Scientist: What surface does this minibinder cover on its target, curlin from the Sinorhizobium/Ensifer group?

The target sequence is: MLKALAISALLAFSTVSSAYAGNNVSVTSQSGFGNMSATGQSGWGNFSGTGQVGKGNQSVSVQKGTGNISGTAQFGKHHKSITLQKGKYNASGTFQFGWGNKSLTHQDGEGNLSITVQD

The starting binder is: NEMLQLLRVVQQIMEAFVRQVEKQTGVKSEELRRILRETRELVEEYERLVERGEASAEAEREAMRRMKALAAQLKQAAQRARIEAEERRKRHN

The predicted pose of the binder on its target:
Amino acid sequence: MLKALAISALLAFSTVSSAYAGNNVSVTSQSGFGNMSATGQSGWGNFSGTGQVGKGNQSVSVQKGTGNISGTAQFGKHHKSITLQKGKYNASGTFQFGWGNKSLTHQDGEGNLSITVQD
Amino acid sequence: NEMLQLLRVVQQIMEAFVRQVEKQTGVKSEELRRILRETRELVEEYERLVERGEASAEAEREAMRRMKALAAQLKQAAQRARIEAEERRKRHN
Repeated sequence: MLKALAISALLAFSTVSSAYAGNNVSVTSQSGFGNMSATGQSGWGNFSGTGQVGKGNQSVSVQKGTGNISGTAQFGKHHKSITLQKGKYNASGTFQFGWGNKSLTHQDGEGNLSITVQD
Repeated sequence: NEMLQLLRVVQQIMEAFVRQVEKQTGVKSEELRRILRETRELVEEYERLVERGEASAEAEREAMRRMKALAAQLKQAAQRARIEAEERRKRHN
């Protein structure tokens, strides 16, 4: 009983809090088991939002520059998302449903728009 | 409630994305605004279900289905706004 509870607690992941660096905003919400999120922001005015519900979802978002917007929502199990933005005013939305979807978004420049919806 | 928290984050993501699309394109799209209204309505409806203890597995699946549809619509609406912006630039060159 106690060992099973300790193992379950060790497999739970912490919510990654918002970070401030040059008027950057990061919002993260994680629910379920074994979800992992990493966000890196460098520059000014970047926004990153990440929501994970389910099991074993992985999200990495890296923004370098000004005014970039990244949003990632993973619903289900074992999704993997990587978003890399360099430059100005790039916008990315990634929405993954079902099981085992993988996404890589790389934006370099100005004003690039990307939406990925996987099911 | 975990699903409600996720829906709220998704709403924030869509709002930020639409603001950026409208800023970049200069197009005030009623389609994008409709998607934001429907997303807000979805979140509010689900919140009421949670408050009443009625957020069943079926309600959760329905909220997910609606969110999937809104995400797909957002993709299409953003693409249309980009096309409209290109058309306007060609007329004003």

Colleague: It covers a face of beta strands where glycines and alanines lie among larger hydrophobic side chains, using its first and third helices. All structures and outcomes here are computed, so each verdict reflects a prediction and not a measurement.

Scientist: What happens with the binder mutation Q24L?

Colleague: Gln24, in helix 1, hydrogen bonds to the backbone of target Tyr89 and rests against Gly111. With leucine, predicted affinity is higher, and this candidate becomes the parent, the design that further mutations build on. Leu24 keeps only the Gly111 contact, which suggests that a nonpolar side chain of this size is worth more here than the hydrogen bond.

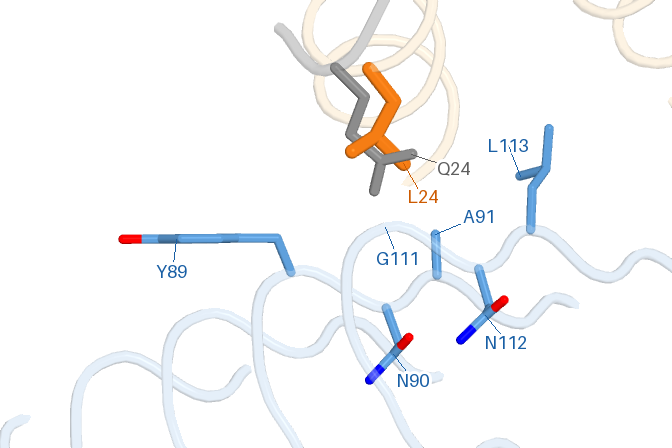
Q24L near target Tyr89 and Gly111, with the old side chain gray, the new one orange and target residues blue. In every panel, a dashed line is a polar contact in that particular model; the text counts only contacts that most of the models share.

Scientist: What about R82K, in helix 3?

Colleague: Arg82 hydrogen bonds to the backbone of target Leu113. Predicted binding is about the same, so the parent stays. Lysine makes no lasting target contact, so that bond probably contributes little.

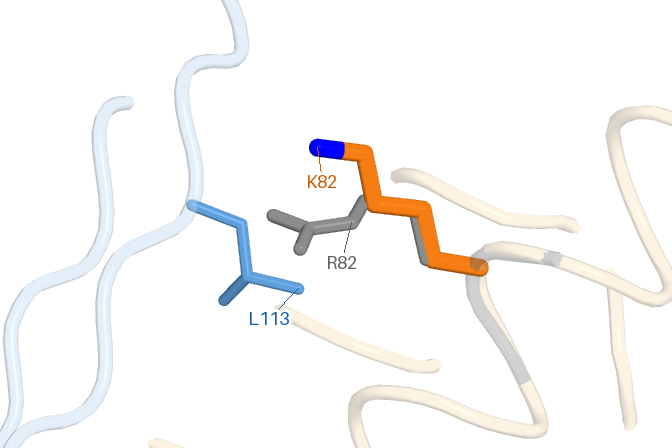
R82K beside target Leu113.

Scientist: How does M64A/A71G fare?

Colleague: In helix 3, Met64 lies against target Phe75 and Phe97, and Ala71 against Phe95 and Phe97. The pair gives a predicted loss. Ala64 retains only Phe75, while Gly71 just grazes target Ile115 and Val117. Binder Met67 picks up Phe97, but thinner coverage of these rings is the likely cost, and either mutation could be responsible.

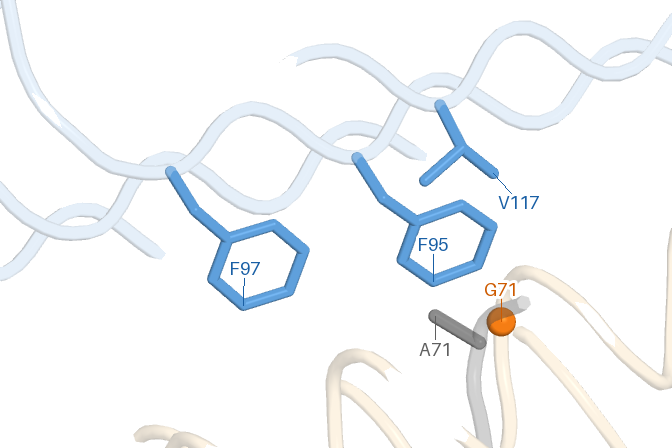
A71G with target Phe95, Phe97 and Val117.

Scientist: And I13V/M67G?

Colleague: Ile13, in helix 1, covers target Gly49 and Gly71, while Met67, in helix 3, brushes target Phe75 and Phe97. Predicted binding is weaker. Valine still reaches both glycines, and the binder's new Gly67 has no stable contact. Target glycines leave room that a shorter side chain may fill less well, and a glycine in the binder may destabilize its helix.

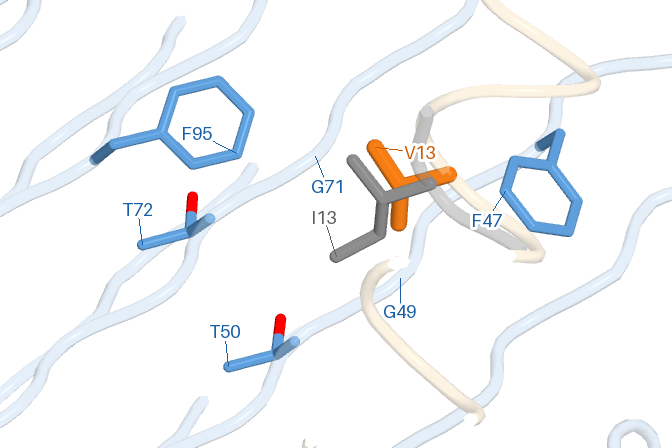
I13V over target Gly49 and Gly71.

Scientist: What does Q20R/R82L do?

Colleague: Gln20, in helix 1, hydrogen bonds to the backbone of target Gly67 and sits against Ile69, Tyr89 and Ala91. Binder Arg82 has its bond to target Leu113. This candidate comes out behind in the prediction. Arg20 keeps those contacts and adds a bond to the Tyr89 backbone, and Leu82 leans on Leu113, so the contacts don't explain the loss.

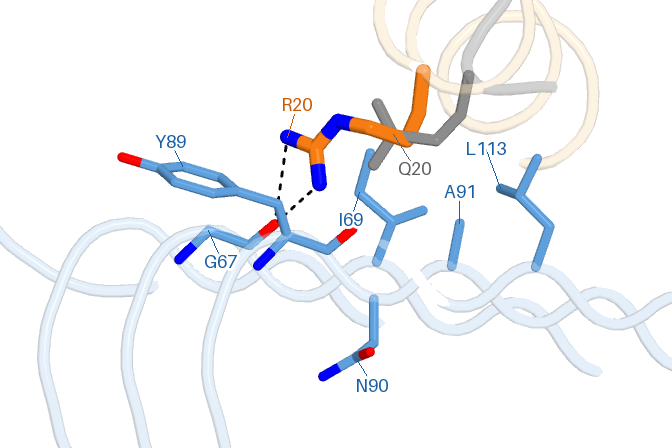
Q20R among target Gly67, Ile69, Tyr89 and Ala91.

Scientist: What about V9T/Q20W?

Colleague: Val9, in helix 1, touches target Ser29, and Gln20 occupies the site just described. Predicted affinity decreases sharply. Thr9 makes only glancing contacts. Trp20 trades the backbone bond to target Gly67 for one to Tyr89 and extends to Gly111 and Leu113. Meanwhile, binder Ala16 and Val21 lose target Ile69 and Leu113, respectively. The bulky ring may displace helix 1, though the threonine could share the blame.

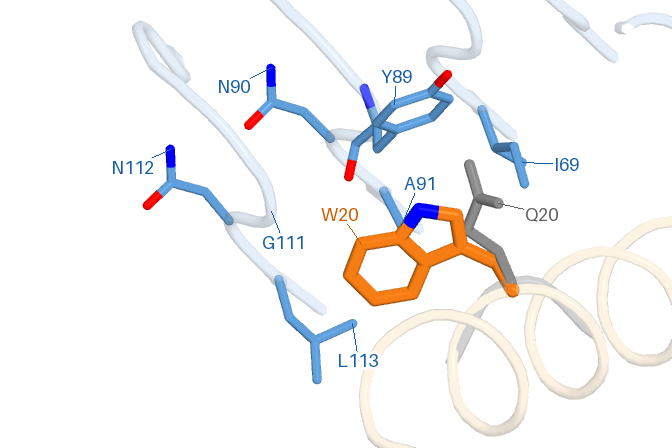
Q20W near target Ile69, Tyr89 and Leu113, with the old binder overlaid on the new pose.

Scientist: How does K68M compare with the parent?

Colleague: Lys68, in helix 3, lies along target Phe97 and forms a salt bridge with Asp119. Predicted affinity is lower. Methionine preserves the ring contact but offers aspartate no polar partner, which probably accounts for the drop.

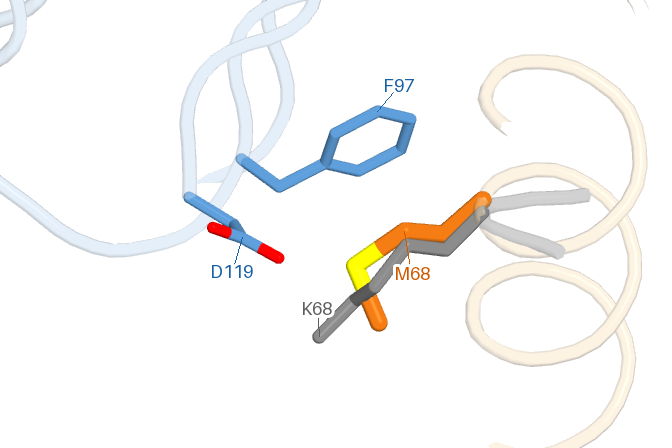
K68M beside target Phe97 and Asp119.

Scientist: And K75E, further along that helix?

Colleague: Lys75 rests on target Ile115 and Val117. The result is a predicted loss. Glutamate touches only Ile115, perhaps because its shorter chain offers less hydrocarbon and brings a charge closer to this nonpolar patch.

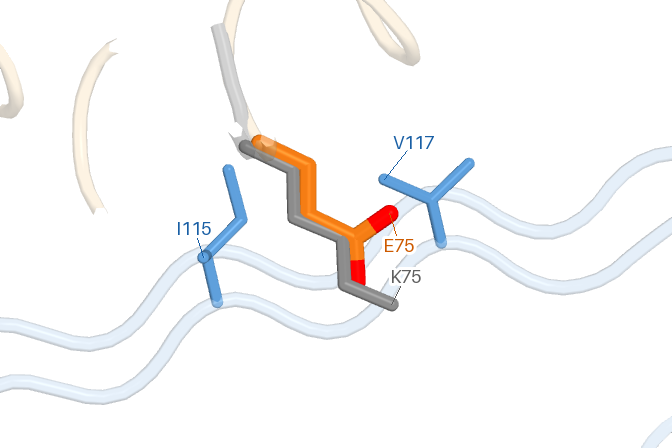
K75E with target Ile115 and Val117.

Scientist: What comes of M3F/F17L, both in helix 1?

Colleague: Met3 has no consistent target contact, while Phe17 spans target Ala91, Ser92, Gly93, Leu113 and Ile115. Predicted binding is stronger, and this becomes the parent, with Q24L retained. Phe3 reaches target Val53, Leu17 settles on target Gly93 and Phe95, and the backbone of binder Leu6 gains a hydrogen bond to target Ser29. The added hydrophobic contact or an easier fit for leucine could explain it, but neither mutation appears alone.

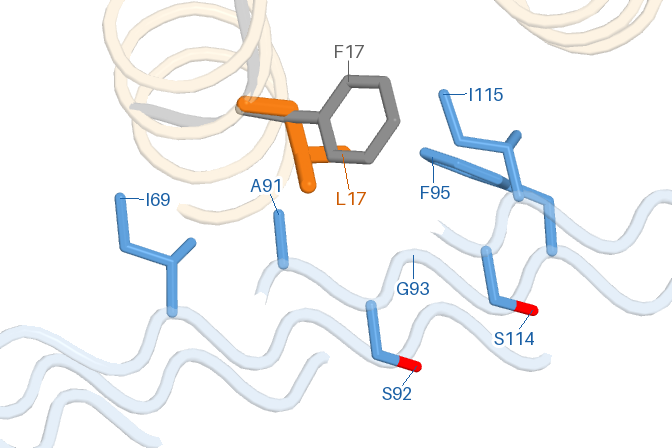
F17L near target Ala91, Gly93, Phe95 and Ile115.

Scientist: What does Q12L do?

Colleague: Gln12, in helix 1, skims target Val27 and Phe47. Predicted affinity is essentially unchanged, and the parent stays. Leucine only brushes Phe47, so the position seems too peripheral to reward hydrophobicity.

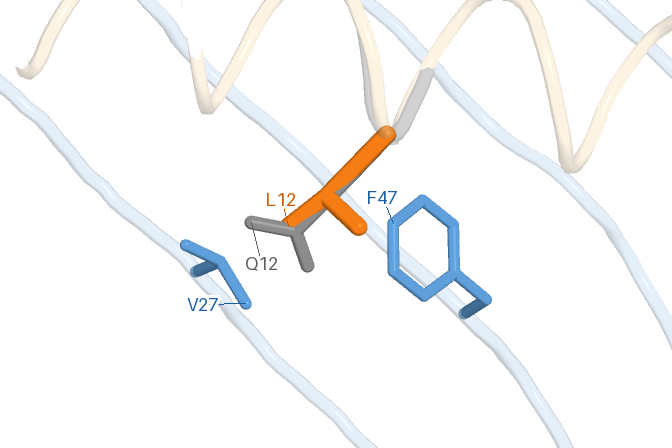
Q12L beside target Val27 and Phe47.

Scientist: And R82K on this parent?

Colleague: Arg82 still bonds to the backbone of target Leu113. The prediction is level again. Lysine gives up the contact, supporting the idea that it is dispensable.

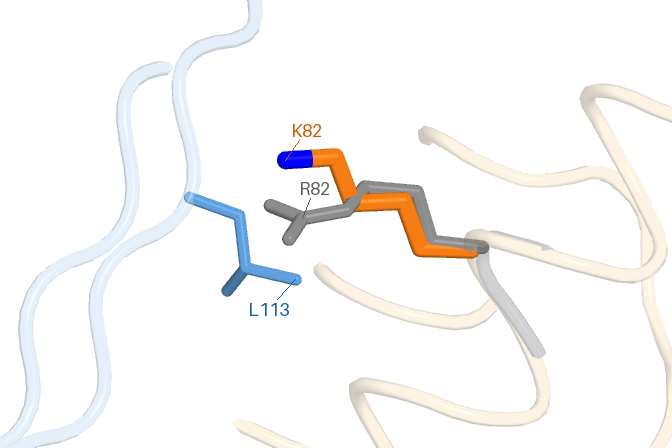
R82K near target Leu113.

Scientist: What about the combination, Q12L/R82K?

Colleague: The parent has Gln12 lightly touching target Val27 and Phe47, and Arg82 bonded to target Leu113. Predicted binding hardly moves, so neither mutation is kept. Leu12 stays marginal and Lys82 is disengaged, with no sign that they cooperate.

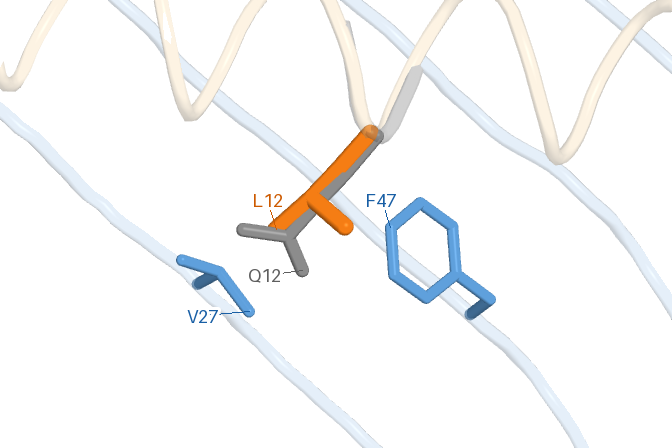
Q12L with target Val27 and Phe47.

Scientist: How does E2P/Q5E fare?

Colleague: At the start of helix 1, Glu2 hydrogen bonds to target Ser31, and Gln5 grazes target Ser29. There is no clear predicted gain or loss, and the parent stands. Pro2 loses the bond, while Glu5 forms one with target Ser14. The changes may offset each other, or both bonds may matter little.

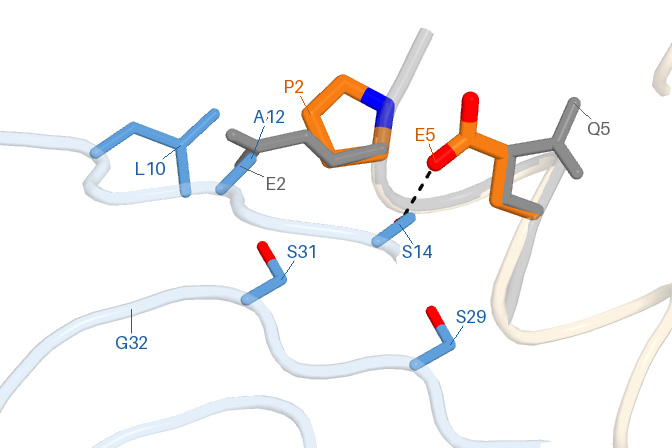
E2P/Q5E near target Ser14, Ser29 and Ser31.

Scientist: And Q20M/K68Q?

Colleague: In this parent, Gln20 bonds to the backbones of target Gly67, Tyr89 and Asn90, and Lys68 pairs with target Asp119. Predicted affinity holds about steady, leaving the parent in place. Met20 loses its hydrogen bonds but still fits against target Ile69, Tyr89 and Ala91. Gln68 stays on target Phe97 and hydrogen bonds to Asp119. Unless the effects cancel, fit may matter more than bonding at position 20, and a neutral donor may suffice at 68.

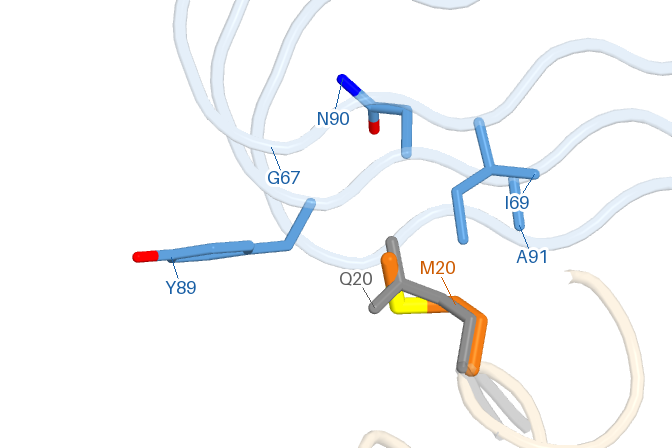
Q20M among target Gly67, Ile69, Tyr89 and Ala91.

Scientist: What happens with L24Y/K68W?

Colleague: Leu24 sits on target Gly111, and Lys68 engages target Phe97 and Asp119. The candidate falls behind in the prediction. Tyr24 adds target Glu110, and Trp68 touches both old partners without the salt bridge. Binder Gln20 also loses its bond to target Asn90, and binder Lys23 leaves target Tyr89. As with K68M, leaving Asp119 unpaired is a plausible cause, though the larger tyrosine may contribute.

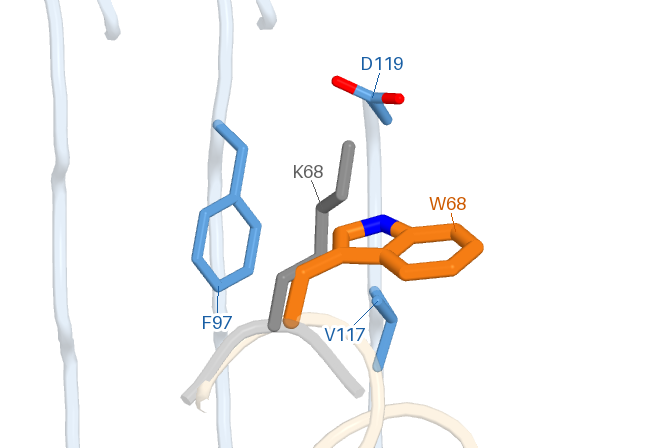
K68W beside target Phe97, Val117 and Asp119.

Scientist: What about L6F/Q20E?

Colleague: Leu6 bonds through its backbone to target Ser29 and nestles against Gly51, Gln52, Val53 and Phe75, while Gln20 bonds to the target backbone. Predicted affinity decreases. Phe6 gains target Ala73 but loses Ser29 and Gln52, and binder Phe3 shifts from Val53 to Phe75. Glu20 loses the hydrogen bonds and the target Tyr89 contact. Since methionine seems tolerated without those bonds, a negative charge near backbone carbonyls may be the trouble, or else crowding at position 6.

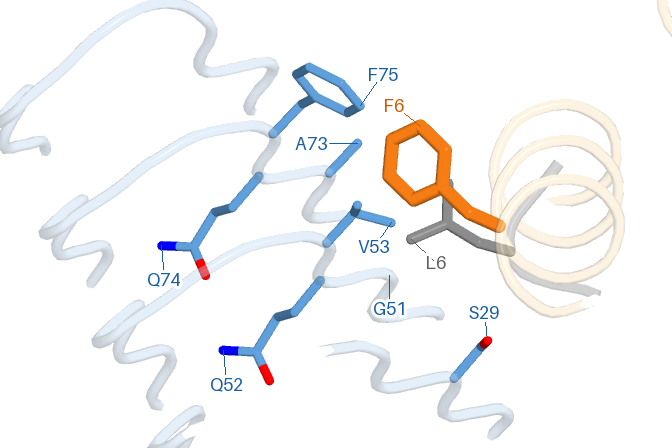
L6F among target Ser29, Gly51, Val53 and Phe75.

Scientist: How does V10M/K68R compare?

Colleague: Val10, in helix 1, lightly touches target Ala73, Phe75 and Phe95, and Lys68 meets target Phe97 and Asp119. Predicted binding is weaker. Met10 contacts the same residues more fully, and Arg68 keeps both the ring contact and the salt bridge, so the contacts offer no clear explanation.

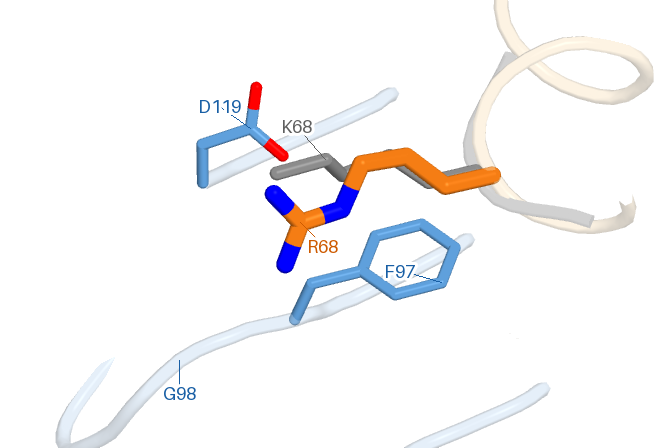
K68R with target Phe97 and Asp119.

Scientist: Which design is best overall?

Colleague: The one carrying M3F/F17L/Q24L, which shows a large predicted gain over the start and has a confidently modelled interface.

Its sequence is: NEFLQLLRVVQQIMEALVRQVEKLTGVKSEELRRILRETRELVEEYERLVERGEASAEAEREAMRRMKALAAQLKQAAQRARIEAEERRKRHN

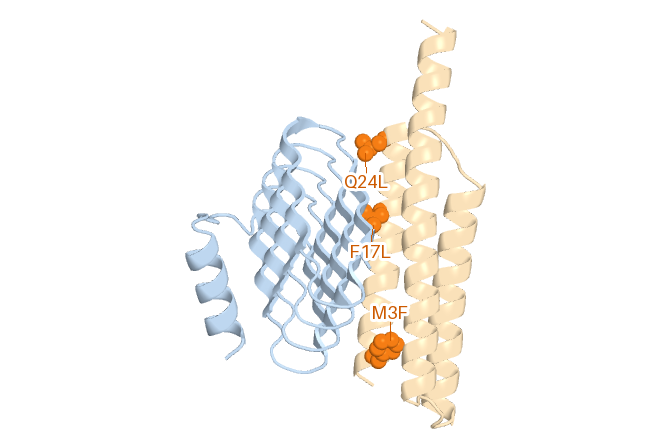
The final complex, with the target pale blue, the binder pale orange and the M3F/F17L/Q24L side chains as orange spheres.

Scientist: So what does this target want from a binder?

Colleague: The predictions favor well-fitted nonpolar side chains along helix 1: Leu6 by target Val53 and Phe75, Ile13 and Leu17 over the strand glycines, and Leu24 on target Gly111. Leu24 is the only gain isolated, while Phe3 and Leu17 are supported as a pair. Binder position 20 appears to suit a neutral, flexible residue such as glutamine or methionine.

On helix 3, they favor keeping Met64 and Ala71 against the target's phenylalanines, Lys75 across target Ile115 and Val117, and a slender polar residue at 68, lysine or perhaps glutamine, for target Asp119. Binder positions 2, 5 and 12 look tolerant, and 82 accepts lysine.

The clearest things to avoid are methionine at 68 and glutamate at 75. With less certainty, because the mutations come in pairs, the predictions also disfavor glycine in helix 3, tryptophan or a charge at 20, and bulkier residues at 6, 10, 24 and 68.